Designing a nanobody against a Salinimicrobium DUF2141 protein

The surface this nanobody covers on the DUF2141 domain-containing protein from Salinimicrobium is mostly loops, rich in glycine and proline, together with parts of several strands and a short helical stretch. All structures and binding outcomes here come from computer prediction, not measurement.

Target sequence: MKNLIYLAFLFLSLGSQAQSADLSVEVSNVSGTKGIVIFSLFNKKNFMGPSPLSSLRAKIKDGLASASFKDLKPGEYGVIALHDKNENGKMDYSVQGMPLEDYGVSNNTLTFGPPQWEDAAFIIESKDKELKIRF

Starting nanobody: QVKLQESGGGLVQPGESLTLSCAVSVRIFSFYYLGWYRQAPGKQREMVASISSNGITDYLDSVKGRFTVSRDNTKNTVKLQMNSLKPEDTAIYYCNAYLPFRPPDGDYWGQGTQVTVSS

This is the structural model for those sequences.
Amino acid sequence: MKNLIYLAFLFLSLGSQAQSADLSVEVSNVSGTKGIVIFSLFNKKNFMGPSPLSSLRAKIKDGLASASFKDLKPGEYGVIALHDKNENGKMDYSVQGMPLEDYGVSNNTLTFGPPQWEDAAFIIESKDKELKIRF
Amino acid sequence: QVKLQESGGGLVQPGESLTLSCAVSVRIFSFYYLGWYRQAPGKQREMVASISSNGITDYLDSVKGRFTVSRDNTKNTVKLQMNSLKPEDTAIYYCNAYLPFRPPDGDYWGQGTQVTVSS
């Protein structure tokens, strides 16, 4: 009986490793109709860095933009949503160095200064996940 | 305009230590993703260490346990402590600053500082 329970844990582990999940992301408070929303997916090491795991562009309709990251492996992730108003593919900054475009973070935690990984992180397992991000 | 100024390079013997420092002239330093890269003669530039705006670090495998990157958001500096230096570490070391959500060619680079470990 102990050996059968041990084998069942091994089988569950192998089955879990074969599964993937989709992540649906949405912003519903986009102001105006200009531009697009860019959703960028990160892990801990690359959070806010130059090389996100994936980026998706979404059109704005009725203040809403949404996208889906397909086939994510189990793990810890964070999402940044950016309203790219002039469609240049990047955040515009003032001469004083302040962000000029709206952005949001997974879990919607507000911080003083840059987004923090510990506040943005969420876990993907075997089930599809939906995130609602606010600007 | 973003300006990066490296210091602390030099000639050392194997097993010795150096501390590189980079002063970054920007207003919102805490937003920047910072890194150290190196380039040996005839080789491509490679990432040595990076430190996120949240203080999360990453390292080239060959320097793990020997090199430590750190940042001081009050002095707008990023440092690389290099211990147990080897001849293979000989290179020009570049400070790099990345402002989030920019193309990679929008990175800012210092002029570099030479580190030479005698063979």
């Amino acid at each position: 009986m102990k050996n059968l329970i041990y084998l069942a844990f091994l089988f569950l582990s192998l089955g879990s490793q074969a599964q993937s999940a989709d992540l649906s992301v949405e912003v519903s408070n986009v102001s105006g109709t200009k531009g697009i929303v860019i959703f960028s997916l990160f892990n801990k090491k690359n959070f806010m860095g130059p090389s996100p795991l994936s980026s998706l562009r979404a059109k704005i309709k009725d203040g809403l933009a949404s996208a889906s990251f397909k086939d994510l492996k189990p793990g810890e992730y964070g999402v940044i949503a950016l309203h790219d108003k002039n469609e240049n593919g990047k955040m515009d900054y003032s001469v004083q160095g302040m962000p000029l475009e709206d952005y949001g973070v997974s879990n919607n935690t507000l911080t003083f200064g840059p987004p923090q990984w510990e506040d943005a992180a969420f876990i993907i397992e075997s089930k599809d996940k939906e995130l609602k991000i606010r600007f | 305009q973003v300006k990066l100024q490296e210091s602390g390079g030099g000639l050392v013997q194997p097993g010795e230590s150096l501390t590189l420092s980079c002063a970054v002239s920007v207003r919102i330093f805490s937003f920047y993703y910072l890194g150290w890269y190196r380039q040996a003669p005839g080789k491509q530039r490679e990432m040595v260490a990076s430190i996120s705006s949240n203080g999360i670090t990453d390292y080239l495998d060959s320097v793990k346990g020997r090199f430590t990157v750190s940042r001081d958001n009050t002095k707008n500096t990023v440092k690389l402590q290099m211990n147990s230096l080897k001849p293979e570490d000989t290179a020009i070391y570049y400070c790099n600053a990345y402002l989030p959500f920019r193309p990679p060619d929008g990175d800012y680079w210092g002029q570099g500082t030479q580190v030479t470990v005698s063979s």

Residues are numbered sequentially along each chain, not by an antibody scheme. Mutations are always in the nanobody, and each variant is built on and compared with the current lead, initially the starting design.

How does predicted affinity change with Tyr33Phe in CDR1 and Ile56Pro in CDR2?

Prediction: It falls, and the variant cannot be placed reliably. Tyr33 hydrogen-bonds to the backbone of target Lys45, while Ile56 rests against target Lys44 and Trp117. Phenylalanine lacks the hydroxyl for that bond and proline constrains the backbone, so either could be responsible.

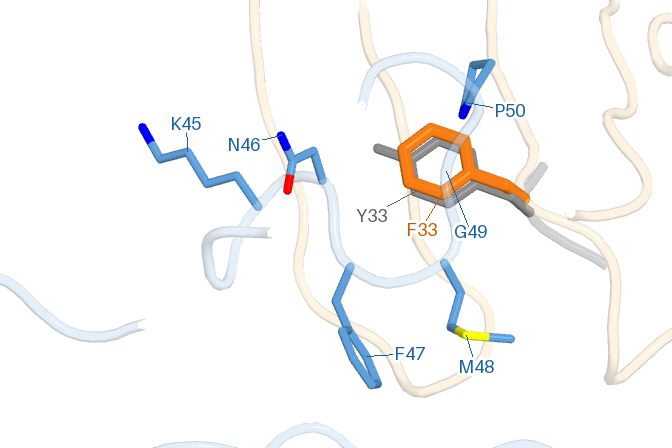
Tyr33Phe beside target Lys45, Gly49 and Pro50, with the old side chain gray, the new one orange and target residues blue. Throughout, dashed lines are the polar contacts of just the one model drawn; some don't hold up in repeat predictions, and the text doesn't count them.

What is the expected effect on binding of Phe31Arg in CDR1 with Asn54Thr in CDR2?

Prediction: Decline. No dependable pose emerges. Phe31 lies against target Pro99, Gly113 and Pro114, an unpromising place for a charge. Asn54 hydrogen-bonds to the target backbone at Pro115 and Trp117, which the shorter threonine may not reach. The two effects cannot be separated.

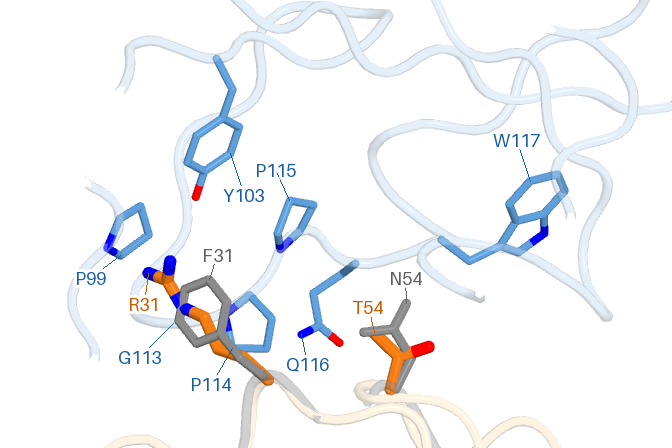
Phe31Arg and Asn54Thr laid onto the earlier pose, near target Pro99 and Gly113 through Trp117.

Is it true that Asn54Phe alone would leave binding unaffected?

Prediction: No, binding would drop, with the pose left uncertain. A phenyl ring cannot replace the amide's hydrogen bonds to the target backbone, suggesting that this position needs a compact polar group.

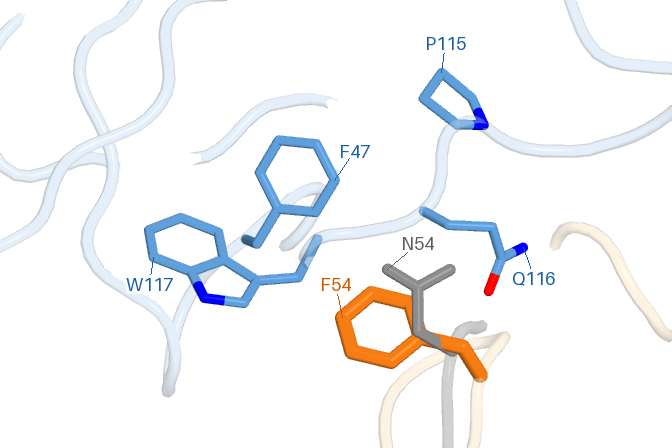
Asn54Phe beside target Pro115, Gln116 and Trp117.

Would Phe31Tyr with Ser52Val, in CDR2, make the nanobody bind any differently?

Prediction: Yes, more weakly, again without a trustworthy pose. Tyrosine adds a hydroxyl beside the target's prolines, and branched valine replaces a small serine that only grazes target Phe47. Either might fit poorly.

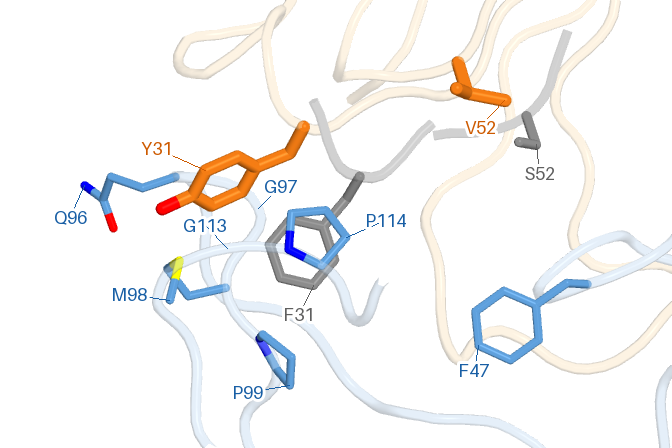
Phe31Tyr and Ser52Val with target Phe47, Pro99, Gly113 and Pro114.

Is Ile56Phe likely to make the nanobody stickier?

Prediction: Yes, likely stickier. Phenylalanine keeps the same target partners, Lys44 and Trp117, and its flat ring probably covers the lysine's carbon chain and the indole better than isoleucine does. Although Phe31 loses touch with target Pro99, this variant becomes the current lead.

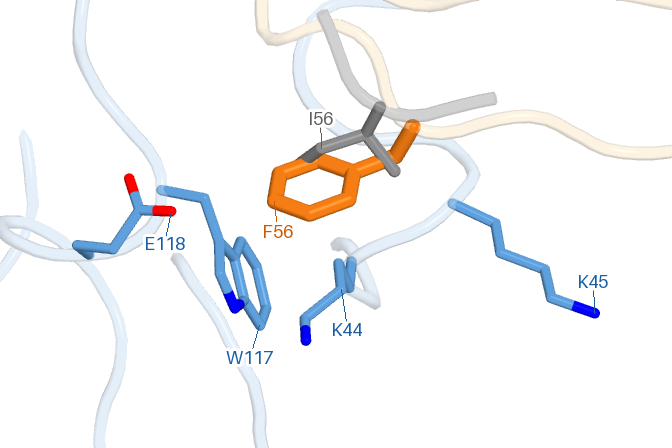
Ile56Phe beside target Lys44 and Trp117.

What happens to predicted affinity with Phe101Glu in CDR3?

Prediction: It rises. Phe101 sits against target Met48, Ile80, Leu82 and Met91, with a backbone hydrogen bond to the last. Glutamate keeps only Met91 of these partners but contacts and hydrogen-bonds to target Tyr93, while the nanobody's Arg102 gains a salt bridge to target Asp84. These polar links may outweigh the lost hydrophobic contact. The mutation is carried forward.

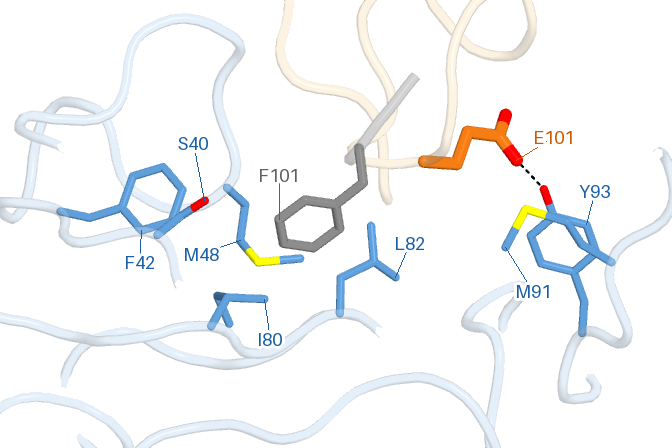
Phe101Glu among target Met48, Ile80, Leu82, Met91 and Tyr93.

What verdict describes the modelled effect of Phe31Trp on binding?

Prediction: Improvement. Tryptophan keeps target Gly113 and Pro114 and trades Gly97 and Met98 for Met48, Tyr103 and Pro115. Its broader ring plausibly suits this surface of prolines and other hydrophobic side chains. Trp31 joins the lead.

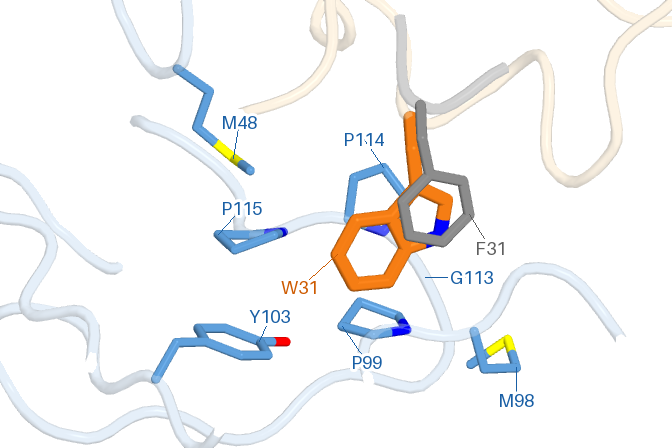
Phe31Trp with target Met48, Tyr103, Pro114 and Pro115.

Would binding be unaffected by Ser30Asn in CDR1?

Prediction: Yes, essentially unaffected. Both small polar residues merely brush target Pro114. A new contact between the nanobody's Leu99 and target Met91 brings no clear benefit, and the lead stays.

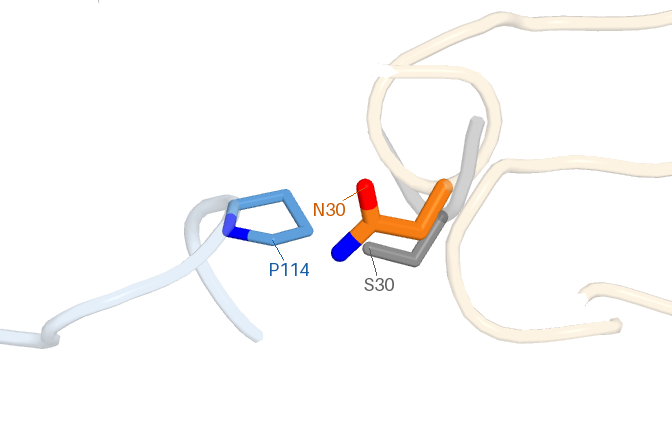
Ser30Asn beside target Pro114.

Would Arg102Ser in CDR3 bind differently from the current lead?

Prediction: No, essentially no differently. In this lead Arg102 only skims target Asn86, so its earlier salt bridge appears dispensable. Serine hydrogen-bonds to target Asn88 and Asp92, perhaps just replacing bonds to water. It is not kept.

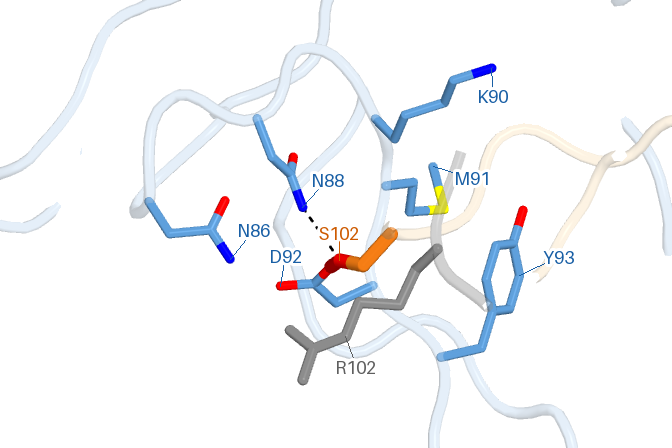
Arg102Ser near target Asn86, Asn88 and Asp92.

Is Asp105Tyr in CDR3 likely to give a stickier nanobody?

Prediction: No, likely unchanged. Aspartate has no consistent target partner, and tyrosine leans on target Lys90. Contact with a flexible lysine may be worth little, and the lead remains as it is.

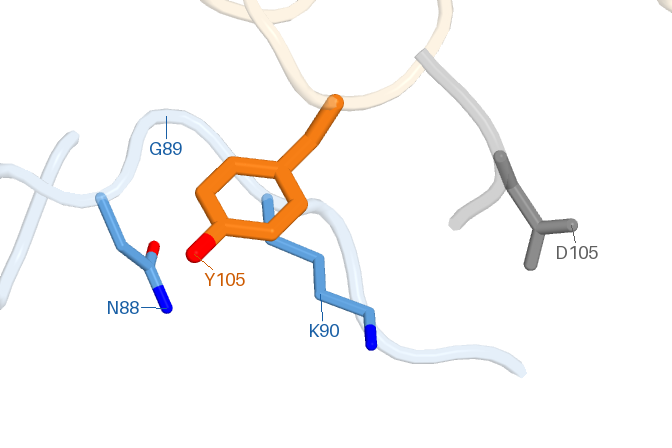
Asp105Tyr near target Gly89 and Lys90, with the old nanobody laid onto the new pose.

How does predicted affinity respond to Arg27Phe in CDR1?

Prediction: It falls sharply, and no convincing pose remains. Arg27 makes only glancing contact with target Val95, Gln96 and Gly97, which does not explain so large a loss. It may help shape CDR1.

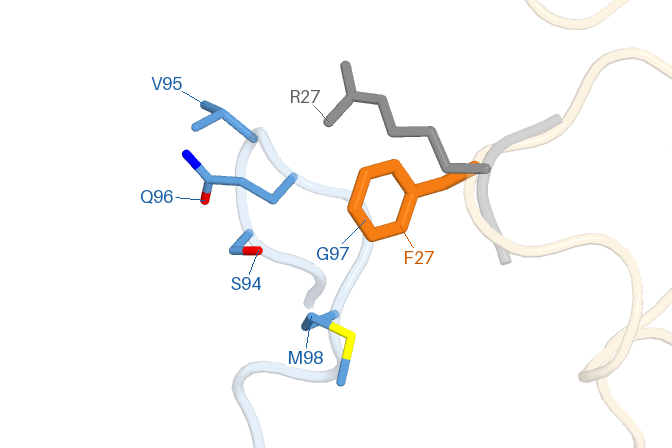
Arg27Phe laid onto the earlier pose beside target Val95, Gln96 and Gly97.

How is binding expected to fare with Phe56Tyr plus Tyr98Leu in CDR3?

Prediction: Decline. Tyr56 keeps target Lys44 but loses Trp117. Leu98 keeps only Pro50 of the target's Met48, Gly49 and Pro50. The nanobody shifts, and although Arg102 gains hydrogen bonds to the target backbone, Tyr33 and Asp58 lose contacts with target Lys45. Weakened anchoring there may explain the result, but neither mutation can be singled out.

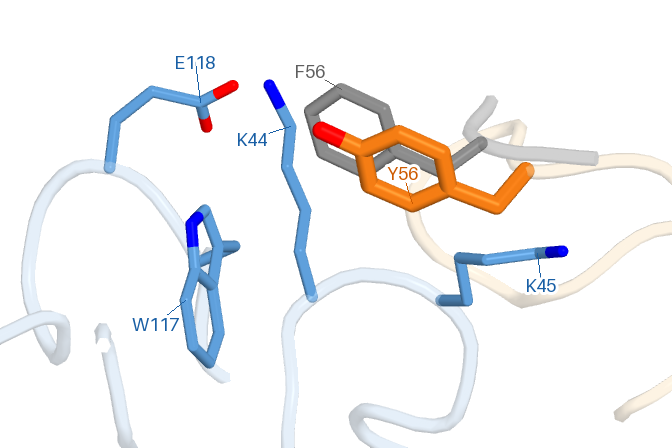
Phe56Tyr beside target Lys44, Lys45 and Trp117.

Is it true that Ser30Asn with Pro100Phe, in CDR3, would leave binding unaffected?

Prediction: No, binding would rise. Pro100 hardly reaches target Met48 and Met91, whereas phenylalanine settles against Met48, Ile80 and Tyr103. Asn30 still only brushes target Pro114 and made no difference alone, so the ring's hydrophobic contacts are the likely cause. Both mutations enter the lead.

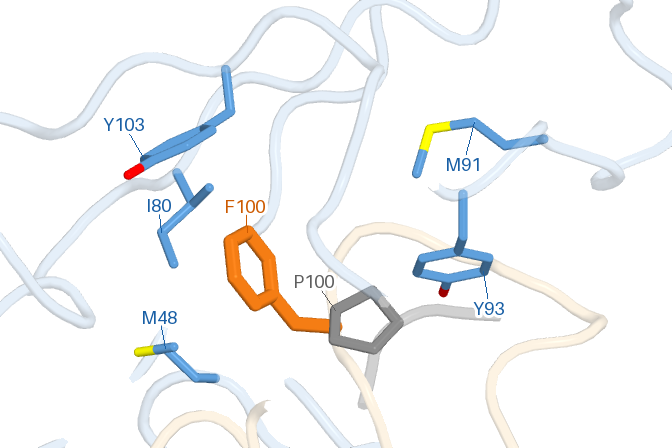
Pro100Phe with target Met48, Ile80 and Tyr103.

Would Glu101Phe together with Asp105Tyr change how the nanobody binds?

Prediction: Yes, it would bind more strongly. The nanobody's Glu101 lies against target Met91 and Pro99. The restored phenylalanine instead meets target Met48, Ile80, Leu100, Tyr103 and Pro115, and forms a backbone hydrogen bond with the target's own Glu101. Tyr105 just grazes target Met91 and was neutral in an earlier lead, pointing to Phe101 without proving it. The ring has a different seat from before, perhaps made available by Phe100, which could explain why removing it once helped. Both mutations are kept.

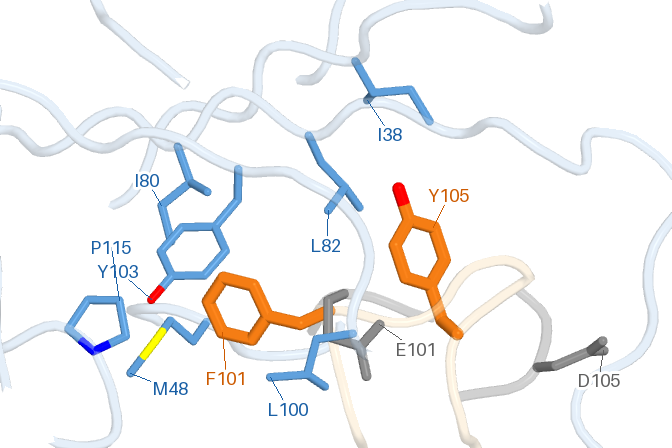
Glu101Phe and Asp105Tyr with target Met48, Ile80, Leu100, Tyr103 and Pro115.

Are Tyr33Val and Phe100Ser likely to make the nanobody stickier?

Prediction: No, likely far less sticky, with no credible pose. Tyr33 covers target Asn46 and Met48 through Pro50 besides bonding to Lys45, and Phe100 nestles among target Ser40, Phe42, Met48, Ile80 and Leu82. The small replacements probably leave gaps, though their shares of the loss are unknown.

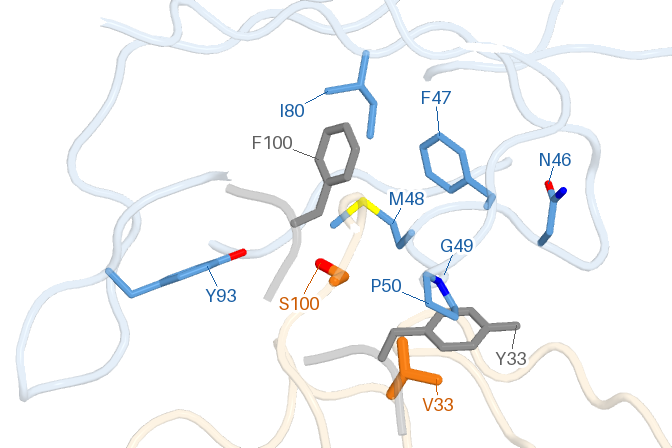
Tyr33Val and Phe100Ser with target Asn46, Met48, Pro50 and Ile80.

How does predicted affinity change with Tyr98Phe and Tyr105Trp?

Prediction: It holds steady. Phe98 keeps the contacts with target Gly49 and Pro50, suggesting the hydroxyl matters little. Trp105 reaches target Ile38 and Leu82 without an evident net gain. Neither mutation is kept.

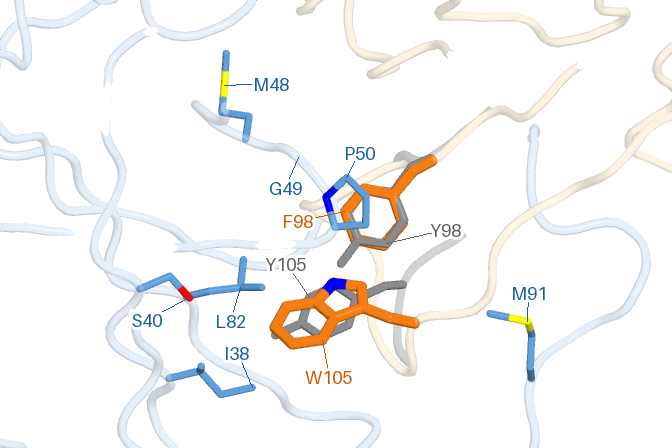
Tyr98Phe and Tyr105Trp with target Ile38, Gly49, Pro50 and Leu82.

The best design overall carries Ser30Asn, Phe31Trp, Ile56Phe, Pro100Phe and Asp105Tyr, with position 101 back at phenylalanine. It is predicted to bind far better than the starting nanobody, through a confidently modelled interface.

Final nanobody: QVKLQESGGGLVQPGESLTLSCAVSVRIFNWYYLGWYRQAPGKQREMVASISSNGFTDYLDSVKGRFTVSRDNTKNTVKLQMNSLKPEDTAIYYCNAYLFFRPPYGDYWGQGTQVTVSS

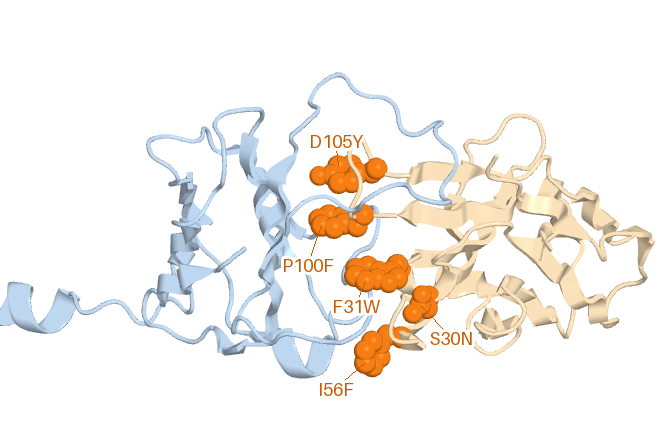
The final complex, with the target pale blue, the nanobody pale orange and side chains that differ from the start as orange spheres.

For this target, the predictions favor aromatic side chains on its hydrophobic surfaces. In the nanobody, that means paired phenylalanines at 100 and 101 around target Met48 and Ile80, Trp31 against target Tyr103, Pro114 and Pro115, Phe56 against target Lys44 and Trp117, and a ring at 98 over target Gly49 and Pro50. They also favor keeping Tyr33 and Asn54 for hydrogen bonds to the target backbone, while Asp58 supplies a salt bridge to target Lys45. Positions 30, 102 and 105 tolerate the changes tried.

The predictions argue against phenylalanine at 27 or 54. With less certainty, since the mutations came in pairs, they also discourage shrinking the rings at 33, 98 or 100, placing arginine or tyrosine at 31, and placing proline or tyrosine at 56.